Scientist: The target is a bacterial type II toxin-antitoxin system mRNA interferase toxin of the RelE/StbE family: MVETPRFRRMFRKHVRRDPALRVRIEQTLHLMSEDAFAPSLATHKLSGDLFGLLACSCGYDCRIISTIEVDDVAQQEVVLLLSIGTHEEVY

The starting antibody Fv, with its heavy chain (HC) and light chain (LC) each numbered sequentially, is: VH: QVQLVQSGAEVKKPGASVKVSCKASGYDLTKHGMHWVRQAPGQGLEWMGYIISALEIAKYNEKFKGKATMTSDTSASTAYMELSSLRSDDTAVYYCARLHGGTVSFGYWGQGTTVTVSS VL: DIVMTQSPSTLSASVGDRVTITCKASQSISKHLAWYQQKPGKAPKLLISDASSLLSGVPSRFSGSGSGTEFTLTISSLQPDDFATYFCQQRYQFPLTFGQGTKLEIK

The predicted pose of the binder on its target:
Amino acid sequence: MVETPRFRRMFRKHVRRDPALRVRIEQTLHLMSEDAFAPSLATHKLSGDLFGLLACSCGYDCRIISTIEVDDVAQQEVVLLLSIGTHEEVY
Amino acid sequence: QVQLVQSGAEVKKPGASVKVSCKASGYDLTKHGMHWVRQAPGQGLEWMGYIISALEIAKYNEKFKGKATMTSDTSASTAYMELSSLRSDDTAVYYCARLHGGTVSFGYWGQGTTVTVSS
Amino acid sequence: DIVMTQSPSTLSASVGDRVTITCKASQSISKHLAWYQQKPGKAPKLLISDASSLLSGVPSRFSGSGSGTEFTLTISSLQPDDFATYFCQQRYQFPLTFGQGTKLEIK
Repeated sequence: MVETPRFRRMFRKHVRRDPALRVRIEQTLHLMSEDAFAPSLATHKLSGDLFGLLACSCGYDCRIISTIEVDDVAQQEVVLLLSIGTHEEVY
Repeated sequence: QVQLVQSGAEVKKPGASVKVSCKASGYDLTKHGMHWVRQAPGQGLEWMGYIISALEIAKYNEKFKGKATMTSDTSASTAYMELSSLRSDDTAVYYCARLHGGTVSFGYWGQGTTVTVSS
Repeated sequence: DIVMTQSPSTLSASVGDRVTITCKASQSISKHLAWYQQKPGKAPKLLISDASSLLSGVPSRFSGSGSGTEFTLTISSLQPDDFATYFCQQRYQFPLTFGQGTKLEIK
């Protein structure tokens, strides 16, 4: 998985507001690294203006926005982490 | 009313670059993605990619990776597309476009910007 | 990439005619298809979304149908304002792709 600067900023913002979220988010990221479509993630395709992107759950009112990209150097698919936050913050 | 107004026509030599602007009014640029579509002379429409200002990311049609760069300035309510290393086959009309009310379809279009690349 | 193939490429017709334009997708796109009208020197105009949903302000003589791989745009009684080029477009998956266009000409 690859993190964007926006993902890192939003992650730090949320952990600063609620330190207990750090453990839940880190557990979610670990699970995504093993299987981005594991059932407990509730991963789904987005529609509308976010078409082509994925969302998964990181707890109550916690969403991670991602996409699958090809690493040009390695020629393999990677999960790109785009944003994290509440439903209102990411939609 | 939603309105997309694009910058004027450009004439460029091979090897140059061009930056086309698309000024959005009637809505918040951060609430909707901005798509770019090209139309070569006498040809059909070709989706180039889009930028999602709220996520600070652009997603490109593979054909245009390395050719096109999509950015935005939310304070100016303007999206941009830059074409690099221009060749004669980059001659086309370039449109910006936005989805209609969250549908799967482009309901709002800029007037188009003609980019001509000639020696 | 999903290839969208329109037929015919050119259609000659008279005012009052019923015309049908078809669009075939290289794989199922469910109902995720739009129809656009484009006049020379102008941007495309959205007519129909989701295969059959007519946009507000589009005359009722336009209709769309189909799902899966085959779709049609029908103009029930052709008017002078309808002579234009028509494109279908899928939004089922990236890259978004358009049909090559159907030019509707006055006979």

Every structure here, and every gain, loss or tie, is computed rather than measured.

Does HC Y50→L reduce binding to the target?

Colleague: Yes, it reduces predicted binding. This CDR-H2 position loses an aromatic ring and a hydroxyl that can hydrogen-bond. Neither the start nor the mutant is placed reliably on the target, so no contact explains the loss.

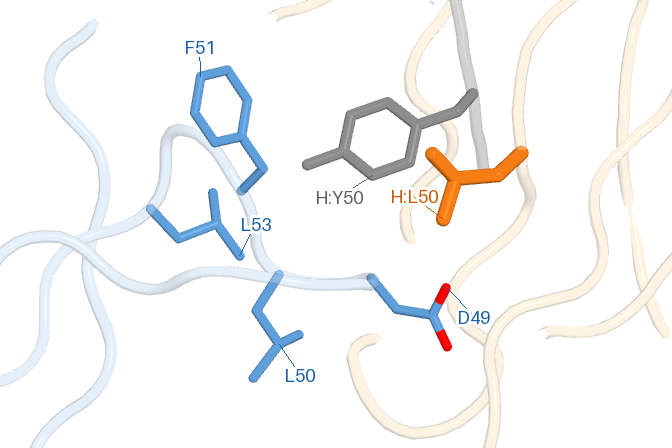
HC Y50→L, with the old side chain in gray, the new one in orange, and target D49, L50, F51 and L53 in blue. In every panel, a dashed line is a polar contact in that particular model; the text follows the consensus of the predictions, so the two can differ.

Scientist: Would swapping the starting design for HC A54→V + LC R91→L improve our hit?

Colleague: No, it is a predicted setback. CDR-H2 gains a branched side chain, and CDR-L3 trades a positive charge for a hydrophobic group. The binding mode stays uncertain, and either mutation could be responsible.

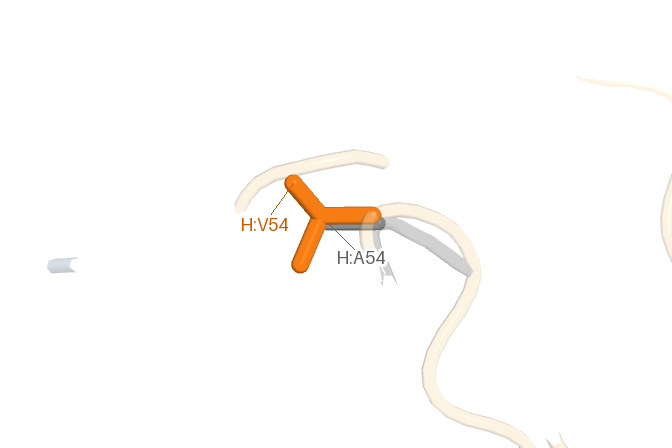
HC A54→V, with no target residue near enough to be drawn.

Scientist: Does HC Y50→F + LC L96→Y reduce the binder's affinity?

Colleague: Yes, computed affinity falls. The pair removes a hydroxyl from CDR-H2 and adds a bulky ring to CDR-L3, with no dependable contacts to show which matters.

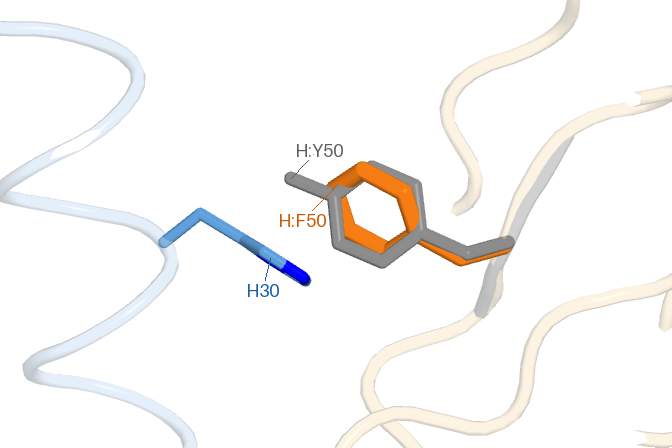
HC Y50→F near target H30, with the old binder laid onto the new pose.

Scientist: How would you classify HC G33→A + LC R91→N: affinity-enhancing, affinity-reducing or neutral?

Colleague: Affinity-reducing, by prediction. Alanine adds a methyl group in CDR-H1, while asparagine shortens and neutralizes the CDR-L3 side chain. The complex is too uncertain to supply a reason.

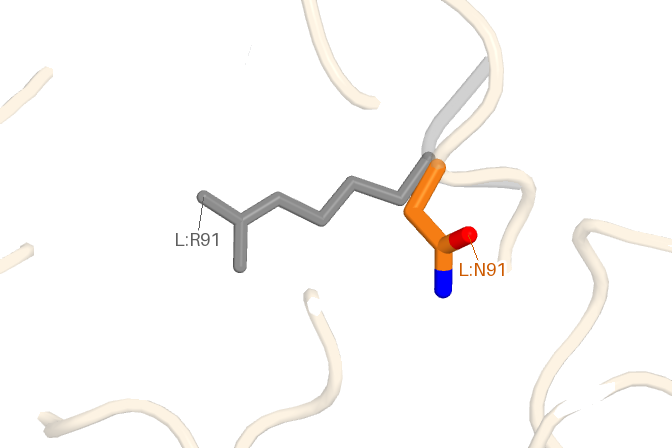
LC R91→N, with the old binder overlaid on the new pose and no target residue close enough to draw.

Scientist: Does HC G33→A + LC R91→Q reduce binding?

Colleague: Yes, modelled binding drops. Glutamine is one carbon longer than asparagine. Both mutants share HC G33→A, but neither isolates it, so the blame stays open.

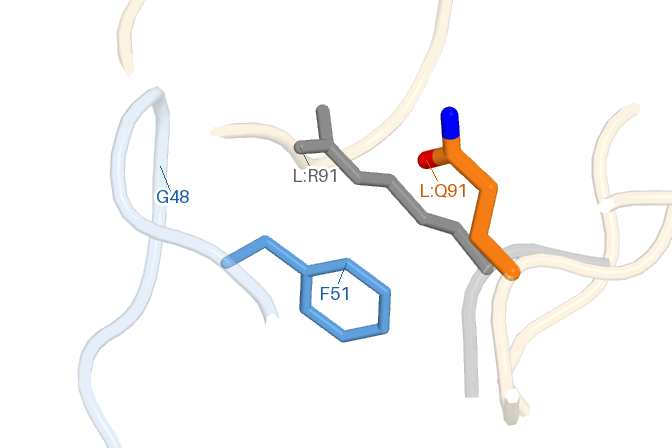
LC R91→Q with target G48 and F51.

Scientist: Would moving to HC L55→A + HC L99→Y improve our hit?

Colleague: No, the prediction is a setback. One leucine shrinks in CDR-H2 and another becomes aromatic in CDR-H3. Without a trustworthy placement, I cannot tie the loss to either.

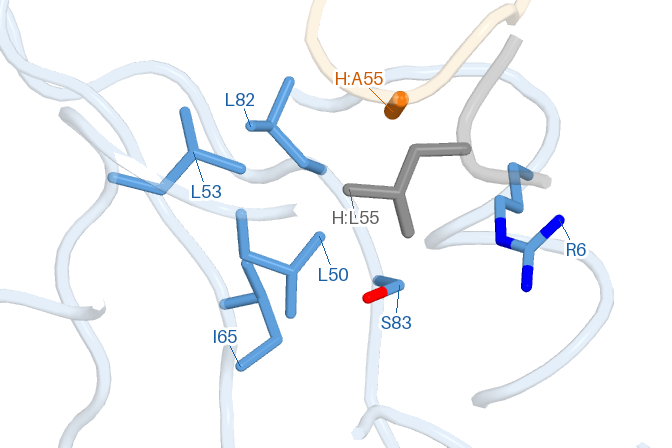
HC L55→A with target R6, L50, L53, I65, L82 and S83.

Scientist: Does HC H32→Y lower affinity for the target?

Colleague: Yes, it is expected to. Tyrosine puts a larger ring in CDR-H1 and lacks histidine's hydrogen-bonding ring nitrogens. Size or bonding geometry may matter, though that is inferred from chemistry alone.

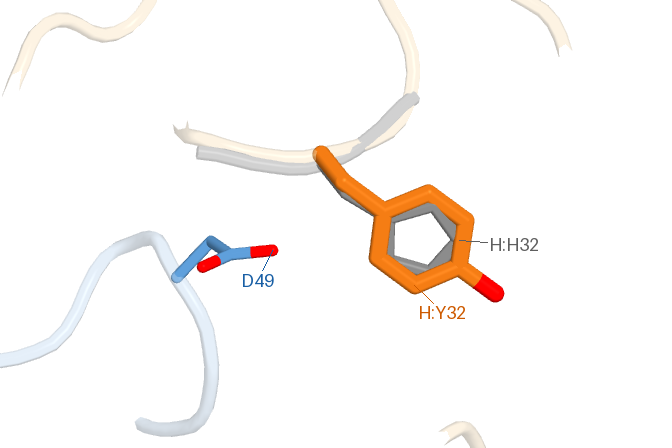
HC H32→Y with target D49.

Scientist: Is HC E56→Y affinity-enhancing, affinity-reducing or neutral?

Colleague: It is predicted to be affinity-reducing. A neutral ring replaces a negative charge in CDR-H2. The charge may be useful, but the mutant has no settled orientation to confirm that.

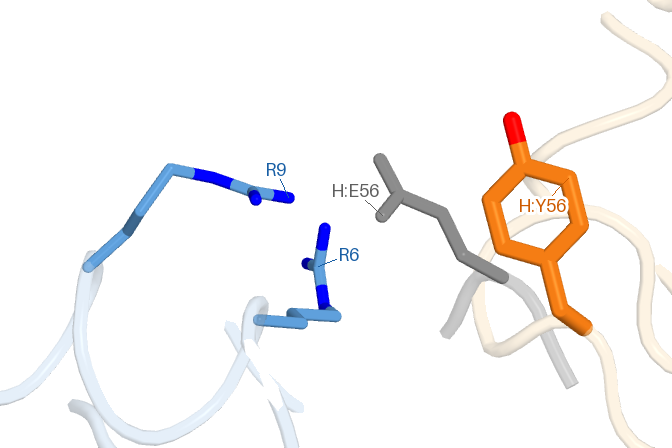
HC E56→Y with target R6 and R9.

Scientist: Does LC R91→S reduce binding?

Colleague: No, predicted binding holds about level, suggesting that this design does not depend on the long, positive arginine. The interface remains unresolved, and the start is still the best design so far.

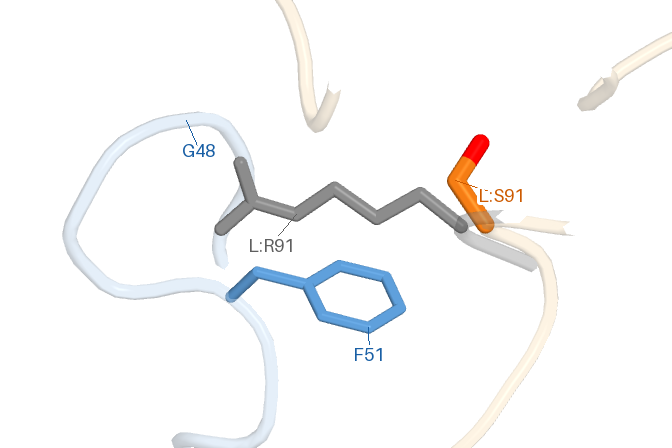
LC R91→S with target G48 and F51.

Scientist: Would adopting HC H32→S improve our hit?

Colleague: No, it is a computed setback. Small serine and large tyrosine both fall short, which hints at something particular to histidine, although neither mutant offers reliable contacts.

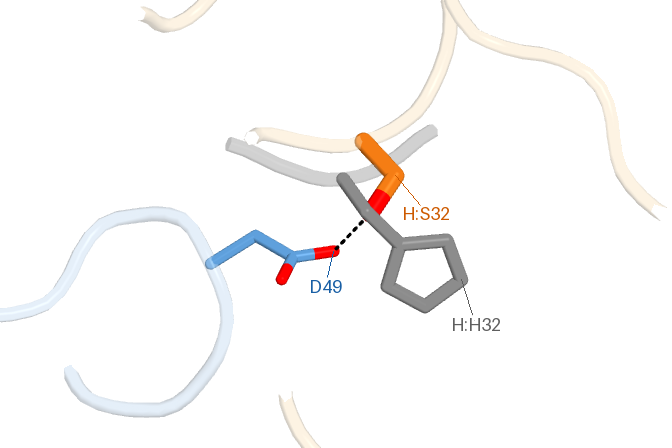
HC H32→S with target D49.

Scientist: Does HC A54→S + LC F94→L reduce the binder's affinity?

Colleague: No, it raises predicted affinity, and a well-defined complex replaces the uncertain one. HC S54 in CDR-H2 hydrogen-bonds through its backbone to target R6, in a helix. LC L94 in CDR-L3 rests against target loop residues F51 and G52, where leucine may fit more easily than a rigid ring. Neither mutation can take sole credit, and both carry forward in the best design so far.

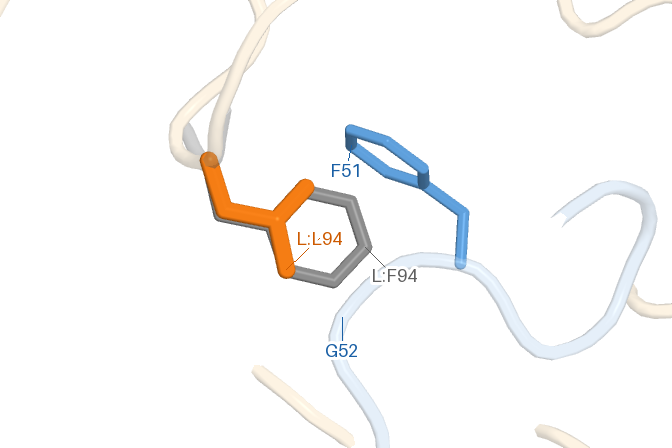
LC F94→L with target F51 and G52.

Scientist: On that background, how would you classify HC Y50→V?

Colleague: Affinity-reducing, in the prediction. HC Y50 lies against target F51 and hydrogen-bonds to its backbone, whereas the valine mutant no longer settles convincingly on the target. Like leucine earlier, valine lacks both ring and hydroxyl, so tyrosine's double role probably matters.

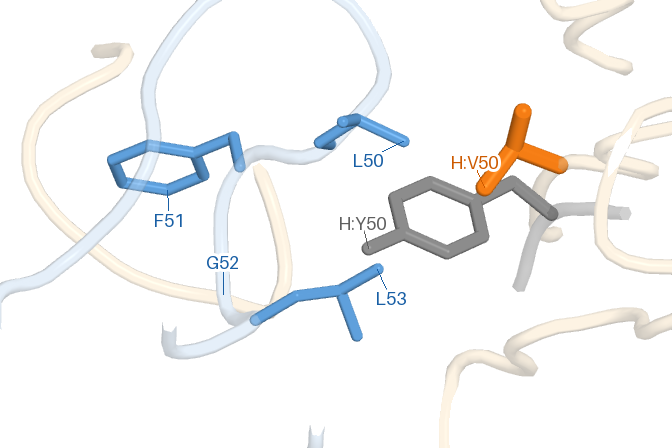
HC Y50→V with target L50, F51, G52 and L53.

Scientist: Does HC G33→T reduce binding?

Colleague: No, modelled binding holds. The hydrogen bond to target D49 uses this residue's backbone, so threonine can keep it. Threonine also packs against D49, and LC L96 gains contact with target F51. These additions bring no clear benefit, and glycine stays.

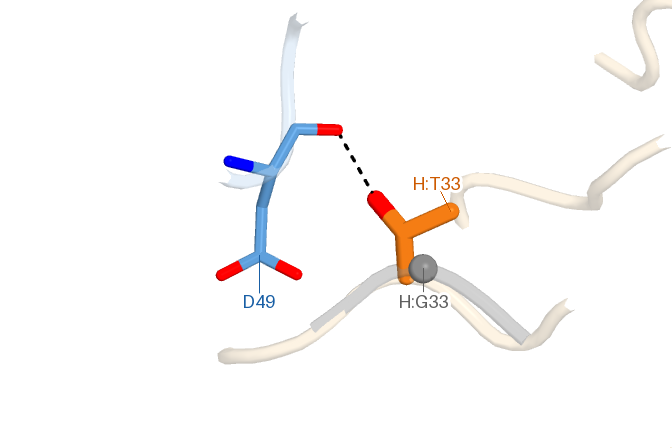
HC G33→T with target D49.

Scientist: Would swapping the best design so far for the LC R91→G mutant improve our hit?

Colleague: Yes, it is a predicted improvement, and it carries forward. Arginine and glycine both only graze target F51. Elsewhere, LC L96 comes to rest against F51, while HC L99 loses its packing with target D49. Glycine may let CDR-L3 adjust in a way serine does not, but the serine mutant has a different background, and the contacts do not settle the cause.

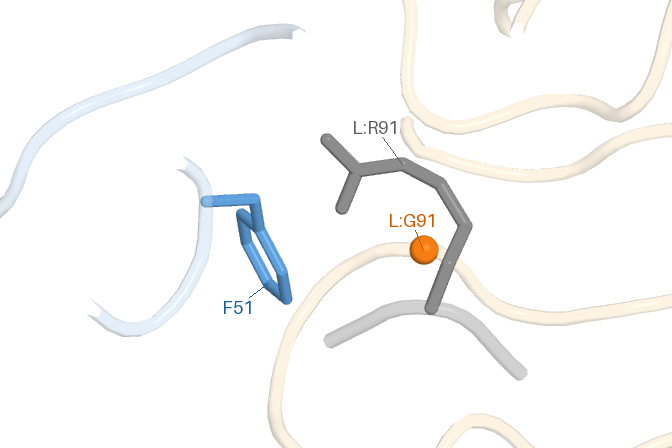
LC R91→G with target F51.

Scientist: Does HC I57→F reduce affinity for the target?

Colleague: No, it raises predicted affinity greatly and becomes the best design so far. Isoleucine at this CDR-H2 position packs against only target L82. Phenylalanine reaches target L53 in a loop and T67, L80 and L82 in the strands, so its broad ring probably covers this largely hydrophobic patch better.

HC K59 also gains a hydrogen bond to the backbone of target I68, and HC K65 a salt bridge with target E69. The gain comes despite HC E62 approaching the similarly negative target D72, and LC L96 easing away from target F51.

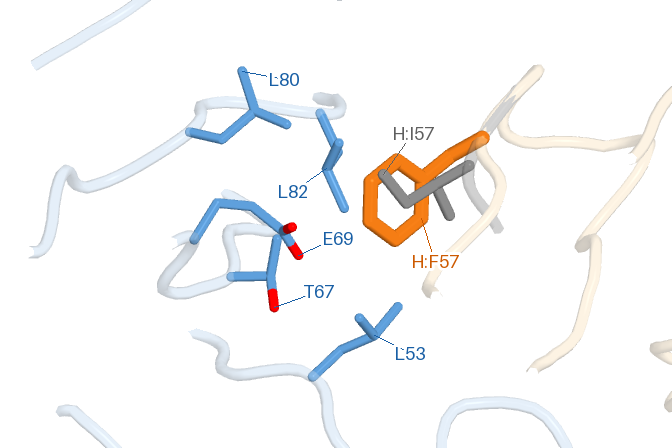
HC I57→F with target L53, T67, E69, L80 and L82.

Scientist: Would you class LC L96→V as affinity-enhancing, affinity-reducing or neutral?

Colleague: Neutral, as computed. Both leucine and the shorter valine merely brush target F51, so there is probably little packing to lose. Leucine stays.

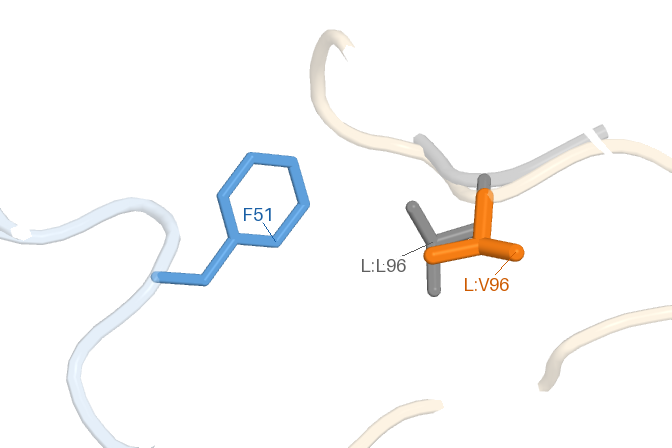
LC L96→V with target F51.

Scientist: Does HC F57→Y reduce binding?

Colleague: No, binding is predicted to hold. The ring still covers target L53, T67, L80 and L82, and the added hydroxyl hydrogen-bonds to target E69. That bond may only repay the cost of taking polar groups out of water. Phenylalanine stays.

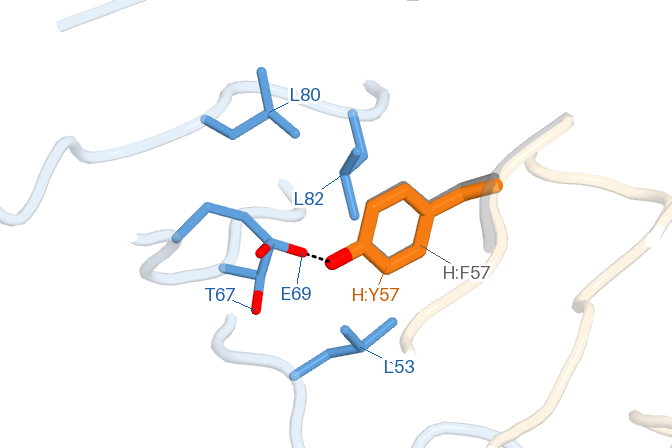
HC F57→Y with target L53, T67, E69, L80 and L82.

Scientist: Would switching to HC L55→V improve our hit?

Colleague: No, it is a large predicted setback. This CDR-H2 leucine lightly touches target R6, L50, L53, I65, L82 and S83. Valine packs against L82 alone, while HC I52 gains contact with target L53 and HC F57 with target E69. Leucine's longer reach may fill the space better, consistent with the earlier loss involving alanine, but the contacts do not fully explain so large a drop.

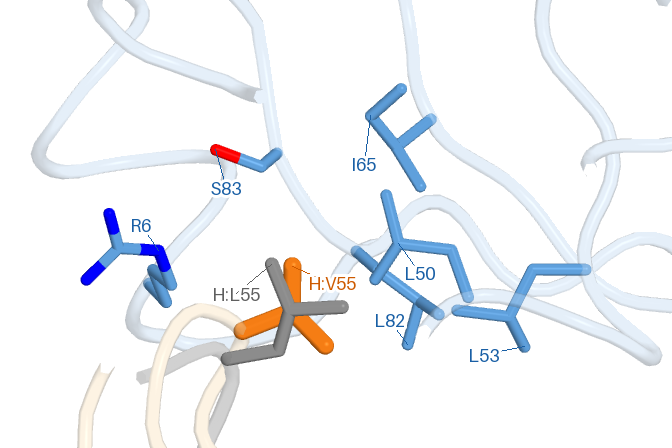
HC L55→V with target R6, L50, L53, I65, L82 and S83.

Scientist: Which design is best overall?

Colleague: The one carrying HC A54→S + HC I57→F + LC R91→G + LC F94→L, which is predicted to bind far better than the start, with a confidently modelled interface: VH: QVQLVQSGAEVKKPGASVKVSCKASGYDLTKHGMHWVRQAPGQGLEWMGYIISSLEFAKYNEKFKGKATMTSDTSASTAYMELSSLRSDDTAVYYCARLHGGTVSFGYWGQGTTVTVSS VL: DIVMTQSPSTLSASVGDRVTITCKASQSISKHLAWYQQKPGKAPKLLISDASSLLSGVPSRFSGSGSGTEFTLTISSLQPDDFATYFCQQGYQLPLTFGQGTKLEIK

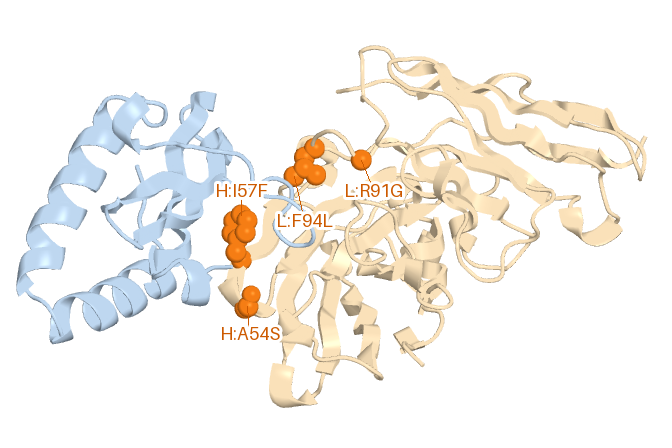
The whole final complex, with the target in pale blue, the binder in pale orange and the side chains that differ from the start as orange spheres.

Scientist: What does this target want from a binder?

Colleague: The predictions most clearly favor an aromatic ring at HC 57, either phenylalanine or tyrosine, over target L53, T67, L80 and L82, with leucine kept at HC 55.

Along the target's D49 to G52 loop, they favor HC H32 and the backbone of HC 33 hydrogen-bonding to D49, and HC Y50 bonding to the backbone of F51. Aliphatic side chains supply packing there: HC I52 on target L50, HC V104 on F51, and LC L94 on F51 and G52. Glycine is preferred to arginine at LC 91.

Polar contacts complete the modelled interface. The backbone of HC S54 bonds to target R6, acidic HC E56 pairs with target R9, and basic HC K59 and K65 pair with target E69. The case for those lysines, HC I52 and HC V104 rests on contacts alone, and HC S54 and LC L94 are supported only as a pair.

The predictions argue against shortening HC L55, making HC Y50 aliphatic, replacing HC H32 with serine or tyrosine, or trading the charge of HC E56 for tyrosine. They also caution against assuming that an extra contact helps, since those added by threonine at HC 33 and tyrosine at HC 57 leave expected binding about the same.